The target is a calpain-11-like protein from Schistocerca.

Target sequence: MLPAQGDVKPFKENQIYEELQEQCLKNGCNFEDPEFPACASSLAVATRGLNIEWKRPKDITNGAVFFMDASPSDVIQGDLDDCWFLAPAAFLTQKPDLFSFVVPSNQDIESGILHFRFWQEDEGLWVDVVIDDRLPAQQDEITGNWNLIYARPGQDQQYWCPLLEKAFAKLNESYNNLNGANVSEGLQCLTSYKCQEVEIYEDNLNEILNVITEGGKNGSFMGFNVKHTSPEFRRRHIYTIGEVYHDDSDGTCWLKIQGASDSFAGSIGLDTRTPPSELSAENELWLPVDEFCGIGEILFVSHS

Starting minibinder: MDIEKLYKRFLVKKQIQGQEELAEKISEEEFREEAEKFLEEYSREDWDEVAEDLVFRQVVEEIFRVIERQ

Here is the predicted structure of the unmutated complex.
Amino acid sequence: MLPAQGDVKPFKENQIYEELQEQCLKNGCNFEDPEFPACASSLAVATRGLNIEWKRPKDITNGAVFFMDASPSDVIQGDLDDCWFLAPAAFLTQKPDLFSFVVPSNQDIESGILHFRFWQEDEGLWVDVVIDDRLPAQQDEITGNWNLIYARPGQDQQYWCPLLEKAFAKLNESYNNLNGANVSEGLQCLTSYKCQEVEIYEDNLNEILNVITEGGKNGSFMGFNVKHTSPEFRRRHIYTIGEVYHDDSDGTCWLKIQGASDSFAGSIGLDTRTPPSELSAENELWLPVDEFCGIGEILFVSHS
Amino acid sequence: MDIEKLYKRFLVKKQIQGQEELAEKISEEEFREEAEKFLEEYSREDWDEVAEDLVFRQVVEEIFRVIERQ
């Protein structure tokens, strides 16, 4: 269920998106957010020796837009340990009504002002967070191009995800404060959904299968972390289960694994069983559930 | 593969991530040793897209292994 517009409280008392946008249009200026300025304090990391500039999307990319169409592939993690937030953001793209509430897609970046909504569990309400569109970037010494240092723009030069990440950084007082948290918290902030956490053991395969099967039927967020780093998986990272396939020929169950930031195919010593031929796409990783239970540590499944 | 450039990239990435203290637990020589062990066993032709990340993961795991022994 989507909240009514009047159920949303400004995160900062004096930052009402429509009023600030109108002021910027009247003054012929781009918004500069005094509550989350384009400087080192908003990063909260040491910047000595780094060539960081805060740039608006129009100054990085010709044809930059805020939003055209959203899919999980438009969520591209940068140099921040915030997969706990970005994995839920990718899931959110599969929930169009909720996505458009959290990420108002009809926004115009012309005034350099955006807003996003986050759920605040402690207060039981949504807050509206306003930002300017200045994003931290570094210049590539070889090409001279500017690249964002955190979340990257999506397909068709869409900047909604990097800007959503910035708004979440503002909510949490800095980009650095986004390093390392529980995925249940990120999911809750983007959806208000609760998360069931189920420990994964090699001998609770039936429980895990039941939870995943129900989650798939319900369109739930299904994420997991791993016990040990391997060529395929790293600790301190969140992966997701995108699809569940039951192979009628031998009764096995296969899980489509997503969320490896760049590529599964590049790992030395990749040694997974070959999935059924109807599942074999070059850029997809499928694991049988018994192998999944050997690697996973905690399964996170959402309930709305 | 230029290991000196790779080490500099590792340091920049850790600084951007707010993890300079983690990076300080390994010297350039120790980084080189870990990177060279990985590279001696790596046989893929499309190195640049994956290998940098894998080297960084191996280095981070070694740093944590040293910490846990103390």
């Amino acid at each position: 269920m989507l909240p009514a517009q009047g159920d949303v409280k400004p995160f900062k008392e004096n930052q009402i998106y429509e009023e600030l946008q109108e002021q910027c249009l009247k003054n012929g200026c781009n918004f500069e957010d005094p509550e989350f300025p384009a400087c080192a304090s908003s990063l909260a990391v040491a910047t000595r020796g780094l060539n960081i500039e805060w740039k608006r999307p129009k100054d990085i990319t010709n044809g930059a837009v805020f939003f055209m169409d959203a899919s999980p592939s438009d969520v591209i993690q940068g140099d921040l340990d915030d997969c706990w937030f970005l994995a839920p953001a990718a899931f959110l793209t599969q929930k169009p009504d909720l996505f458009s509430f959290v990420v108002p897609s009809n926004q115009d970046i012309e005034s350099g002002i955006l807003h996003f909504r986050f759920w605040q569990e402690d207060e039981g309400l949504w807050v509206d967070v306003v930002i300017d569109d200045r994003l931290p970037a570094q210049q590539d010494e070889i090409t001279g191009n500017w690249n964002l240092i955190y979340a990257r723009p999506g397909q068709d030069q869409q900047y909604w995800c990097p800007l959503l990440e910035k708004a979440f950084a503002k909510l949490n007082e800095s980009y650095n404060n986004l390093n390392g948290a529980n995925v249940s918290e990120g999911l809750q902030c983007l959806t208000s959904y609760k998360c069931q956490e189920v420990e994964i053991y090699e001998d609770n395969l039936n429980e895990i299968l039941n939870v995943i099967t129900e989650g798939g039927k319900n369109g739930s967020f299904m994420g997991f972390n791993v016990k040990h780093t391997s060529p395929e998986f790293r600790r301190r990272h969140i992966y997701t289960i995108g699809e569940v396939y039951h192979d009628d020929s031998d009764g096995t169950c296969w899980l489509k694994i997503q969320g490896a930031s760049d590529s599964f195919a590049g790992s030395i010593g990749l040694d997974t069983r070959t999935p059924p031929s109807e599942l074999s796409a070059e850029n997809e990783l499928w694991l049988p559930v018994d192998e999944f239970c050997g690697i996973g540590e905690i399964l996170f499944v959402s309930h709305s | 593969m230029d290991i000196e450039k790779l080490y500099k990239r590792f340091l920049v990435k850790k600084q951007i991530q707010g993890q300079e203290e983690l990076a300080e637990k390994i010297s350039e020589e120790e980084f080189r040793e870990e990177a060279e062990k990985f590279l001696e066993e790596y046989s893929r032709e499309d190195w640049d897209e994956v290998a940098e990340d894998l080297v960084f993961r191996q280095v981070v795991e070694e740093i944590f292994r040293v910490i846990e022994r103390q």

All structures and binding changes here come from a model's predictions, not from measurements.

The first step, F38Y/D53E, brings a predicted loss of affinity against the starting design, our initial reference. Neither binder residue has a steady contact with the target beforehand, yet the variant cannot be placed with confidence. The contacts don't explain why.

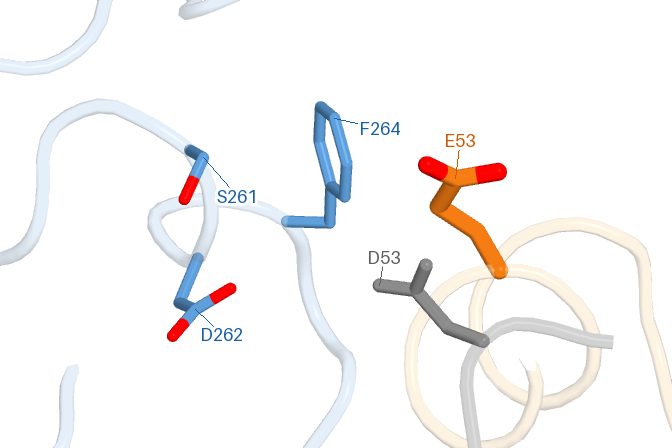
D53E near target Ser261, Asp262 and Phe264, with the old side chain in gray, the new one in orange and target residues in blue. Dashes in these pictures mark polar contacts in a single prediction; only those that persist from model to model count as bonds in the text.

Next comes E61S, and modelled binding drops. Glu61, on the binder's fourth helix, rests against target Thr229 and hydrogen-bonds to it. With serine, no reliable pose emerges, perhaps because the short, neutral side chain cannot span the gap.

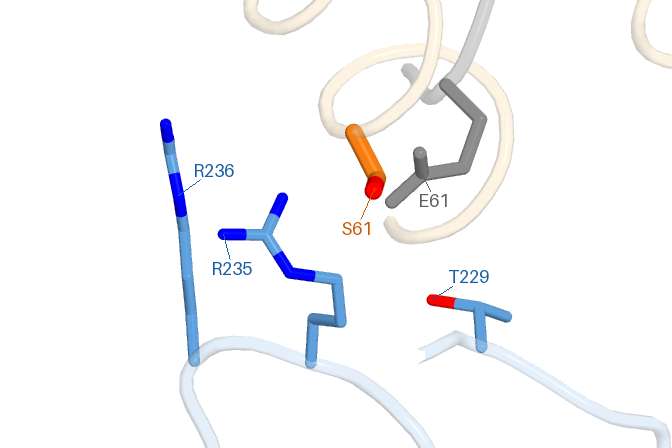
E61S beside target Thr229, Arg235 and Arg236.

Q17Y yields a binder expected to grip less firmly than the reference. In the binder's first helix, Gln17 lies against target Asp79 and makes a backbone hydrogen bond to target Asn179. A bulky ring may fit this polar spot poorly, though the variant's placement is too uncertain to tell.

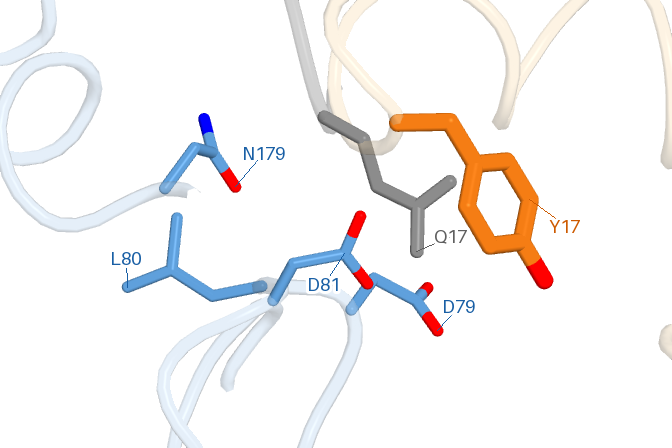
Q17Y laid onto the earlier pose, with target Asp79, Leu80, Asp81 and Asn179.

For K13R/R44E, the computed outcome is a loss. The binder's Lys13 touches target Asp79 from the first helix, while its loop residue Arg44 has no steady partner. Arginine preserves the charge at position 13, but the pose becomes unreliable, and neither mutation can be blamed alone.

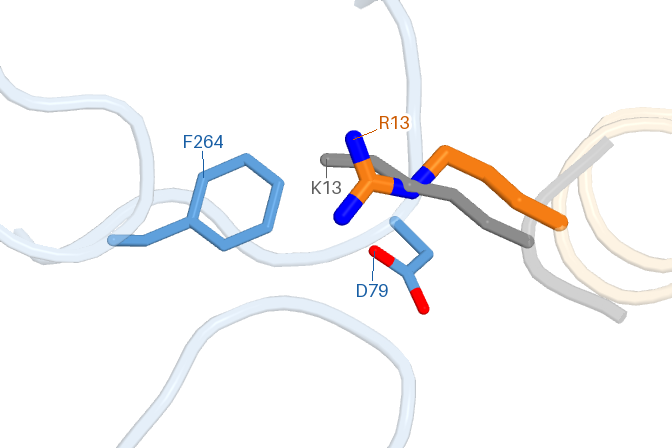
K13R with target Asp79 and Phe264.

With E41N/V50A, predicted association is on par with the reference. Binder positions 41, in the third helix, and 50, in a loop, make no lasting target contact before or after, which may explain the tolerance. The pair is not kept.

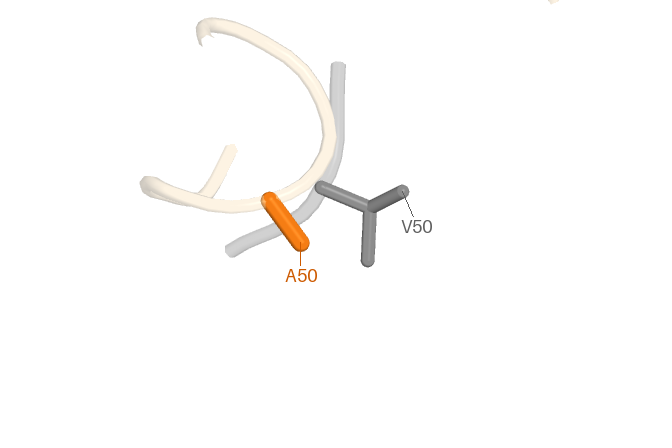
V50A, with the old binder laid onto the new pose and no target residue near enough to draw.

Q15S weakens modelled binding. From the binder's first helix, Gln15 hydrogen-bonds to the target backbone at Ala46 and Arg48 and nestles against Ala46 and Leu50. Serine is also polar but probably too short to do the same, and the variant finds no convincing pose.

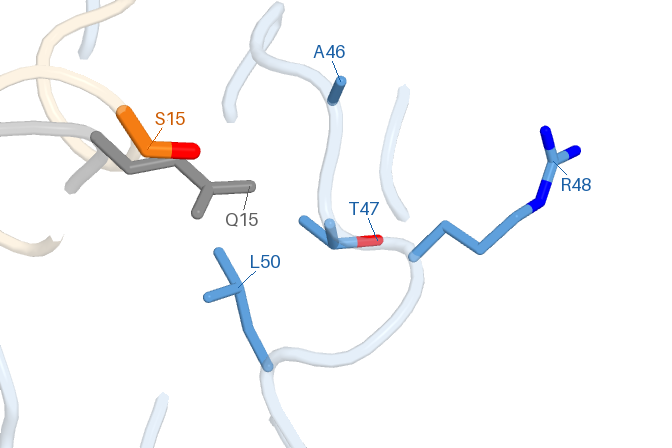
Q15S beside target Ala46, Thr47, Arg48 and Leu50.

The prediction for F64Q is a loss of affinity. Phe64, on the binder's fourth helix, leans on target Arg236, a common pairing of an aromatic ring with arginine. The glutamine variant has no dependable placement, so the cause stays open. The starting design is still the reference.

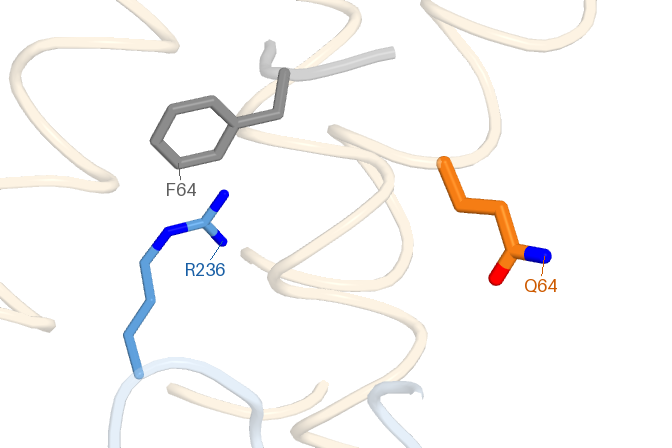
F64Q laid onto the earlier pose, with target Arg236.

The next step is R57N, and binding rises, according to the model. Both side chains sit against target Arg234 from the binder's fourth helix, so a neutral asparagine plausibly relieves repulsion between positive charges. The pose also shifts. Binder Arg9 and Lys13 form salt bridges with target Asp79 and Asp81, respectively, although Arg9 also approaches the like-charged target Arg152. Binder Gln15, Ile16 and Gln17 give up some contacts. R57N joins the reference.

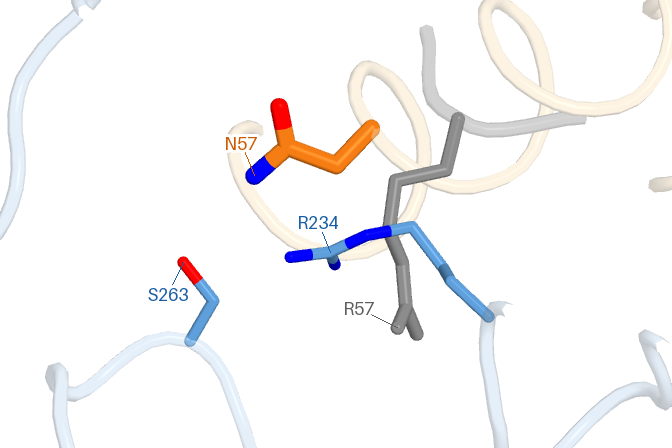
R57N with target Arg234 and Ser263, the old binder laid onto the new pose.

E45V/R65D gives a binder predicted to hold on more firmly. In a binder loop, Glu45 has no steady partner, whereas valine settles against the target's nonpolar Pro231 and Ile268. On the fourth helix, Arg65 only grazes target Thr229, whereas aspartate hydrogen-bonds to it and forms salt bridges with target Arg235 and Arg236. Both changes make chemical sense, but their effects cannot be separated. Meanwhile, binder Arg9 and Lys13 lose their recent charge pairings, and Ile16 and Gln17 regain contacts. Both mutations are carried forward.

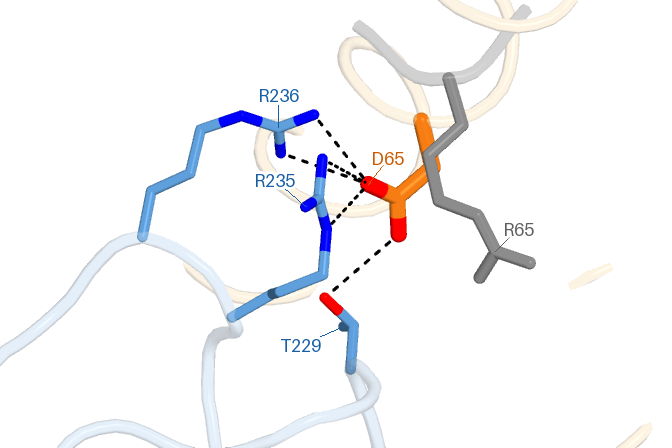
R65D with target Thr229, Arg235 and Arg236.

The computed result for F64H is a wash. Histidine only brushes target Arg236, where phenylalanine lies snugly, suggesting that this packing matters little in the current reference. The binder keeps Phe64.

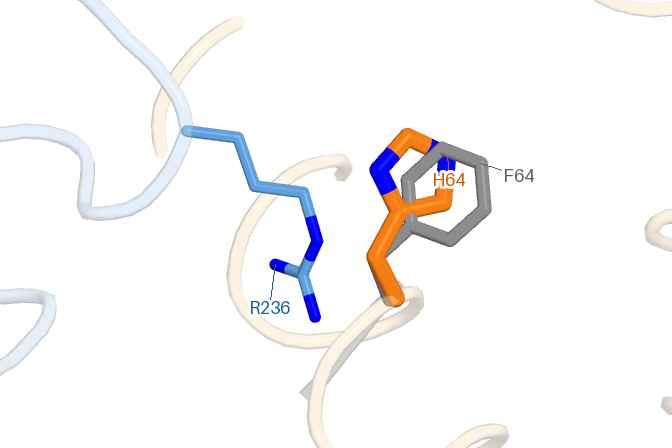
F64H next to target Arg236.

With L54Y, modelled association is favored over the reference. Leu54, on the binder's fourth helix, hardly reaches target Ser263 and Ile268. Tyrosine fits against both, along with target Phe264 and Ala265, and hydrogen-bonds to the target backbone at Pro231 and Glu232. Its large ring and hydroxyl tip appear to bridge two target loops. Nearby, binder Gln58 trades packing against Pro231 for a hydrogen bond to its backbone, and binder Val50 loses contact with Ile268. Tyr54 enters the reference.

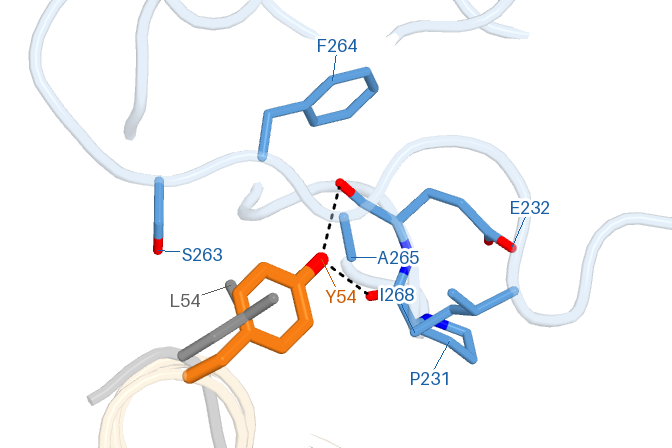
L54Y among target Pro231, Glu232, Ser263, Phe264, Ala265 and Ile268.

Under Q58N/F64L, predicted binding deteriorates. Gln58, also on the binder's fourth helix, hydrogen-bonds to the target backbone at Ser230, Pro231 and Phe233 and rests on Arg234. Asparagine, one carbon shorter, merely lies against Pro231. Leucine at binder position 64 still contacts target Arg236, so the lost hydrogen bonds are the likelier cause, though this step doesn't isolate them.

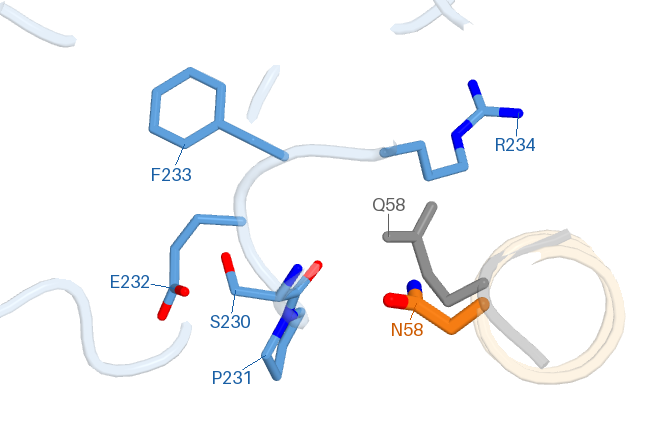
Q58N along the target loop from Ser230 to Arg234.

For E20V/Y54M, the prediction is a large loss of affinity. Glu20, on the binder's second helix, forms a salt bridge with target Arg48, while valine makes no steady contact. Methionine at binder position 54 loses tyrosine's hydrogen bonds and broad packing, and just skims target Ser263. Both losses may contribute.

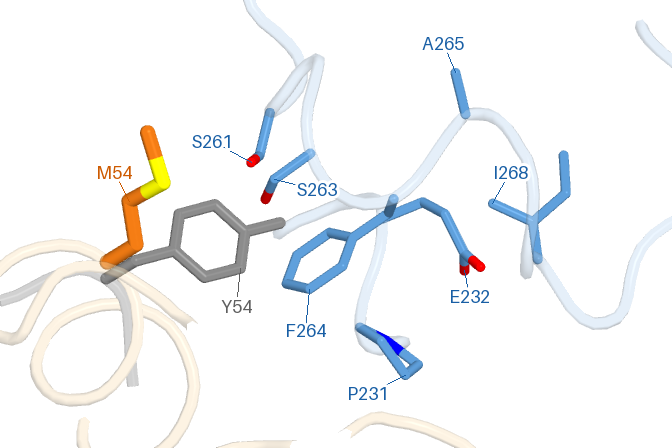
Y54M with target residues including Pro231, Glu232, Ser263, Phe264 and Ile268.

Y54Q follows, and modelled binding falls. Glutamine can form hydrogen bonds, but here it scarcely meets target Pro231, and binder Gln58 loses its bond to that residue's backbone. Together with leucine and methionine, this suggests that the site favors tyrosine's combination of ring, reach and polar tip.

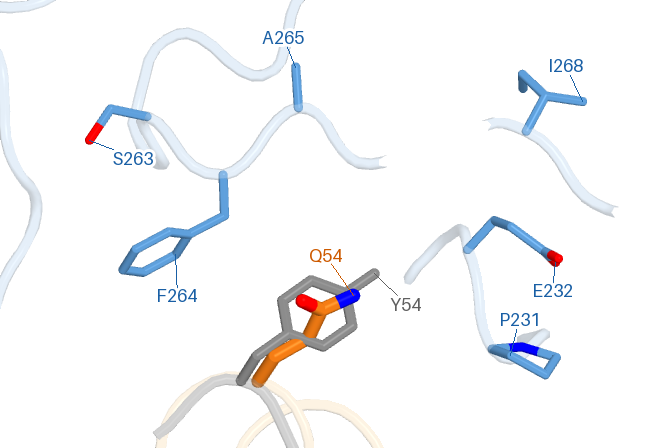
Y54Q among target Pro231, Glu232, Ser263, Phe264, Ala265 and Ile268.

F64D makes a binder expected to grip about as firmly as the reference. Packing against target Arg236 gives way to a backbone hydrogen bond with the same residue. A ring therefore seems dispensable here. Glutamine's poorer result came in the starting design, and the contacts don't explain the difference. Phe64 stays.

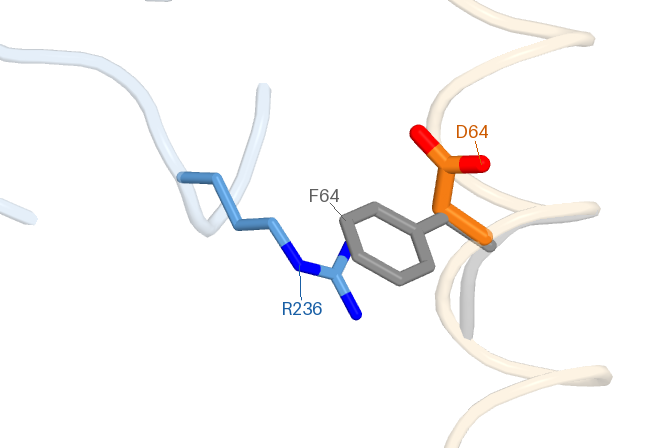
F64D next to target Arg236.

The computed outcome for Y42R is a heavy loss. Tyr42, in a binder loop, lies against target Pro231, and aromatic rings often pair well with proline. Arginine finds no steady partner, and hydrogen bonds vanish from binder Gln58 to target Phe233 and from binder Asp65 to target Thr229. The tyrosine may help seat this whole target loop.

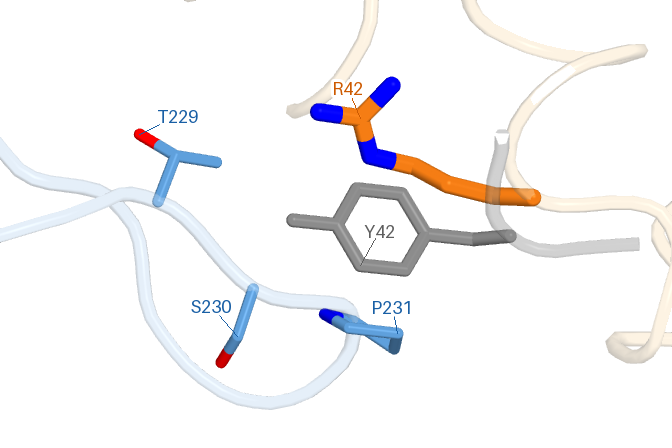
Y42R beside target Thr229, Ser230 and Pro231.

With E20G, predicted association is less favorable than for the reference. Glycine removes the salt bridge to target Arg48 and may also loosen the binder's second helix. Binder Gln17 gains a hydrogen bond to the backbone of target Asp79, while binder Asp65 loses its bond to target Thr229. The reference keeps Glu20.

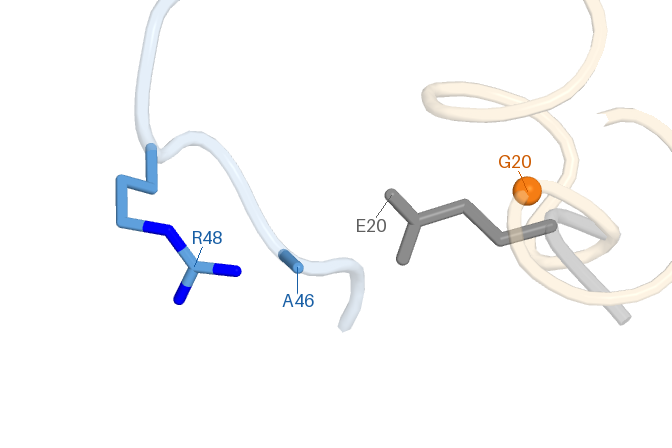
E20G with target Ala46 and Arg48.

The best design in the series carries E45V/L54Y/R57N/R65D. It ranks far above the start in predicted binding, and its interface is modelled with confidence.

Final sequence: MDIEKLYKRFLVKKQIQGQEELAEKISEEEFREEAEKFLEEYSRVDWDEVAEDYVFNQVVEEIFDVIERQ

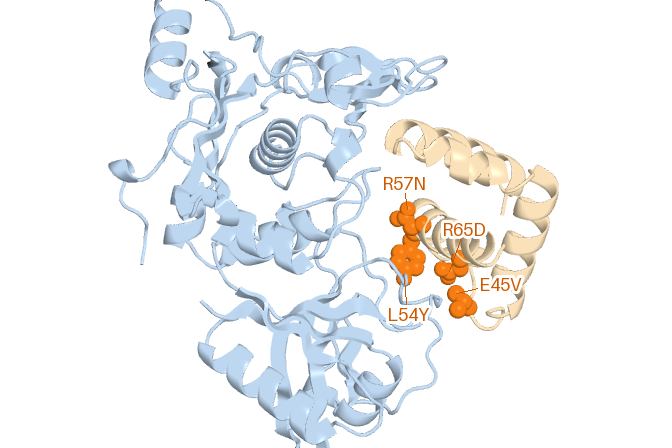
The whole final complex, with the target in pale blue, the binder in pale orange and side chains that differ from the start as orange spheres.

So what does this target want? Opposite its Arg234, Arg235 and Arg236, the predictions favor a neutral or acidic binder face: asparagine at 57, with Glu61, Asp65 and Glu68 supplying salt bridges. Around target Pro231 and Ile268, they favor aromatic and nonpolar side chains, here the binder's Tyr42, Val45, Trp47 and Tyr54. Binder Tyr54 and Gln58 also have the reach to hydrogen-bond to the target backbone. Position 64 is more forgiving, accepting histidine or aspartate in the later references.

On the other side of the interface, the favored binder sets nonpolar Val12 and Ile16 against target Leu50 and Ile149, and uses Gln15 and Gln17 for polar contacts. Its Lys13 pairs with target Asp79, and its Glu20 with target Arg48. The predictions argue against shortening the binder's polar side chains at 15, 20, 61 and probably 58, putting a bulky ring at 17, replacing the tyrosines at 42 and 54, or pointing positive charge at the target's run of arginines.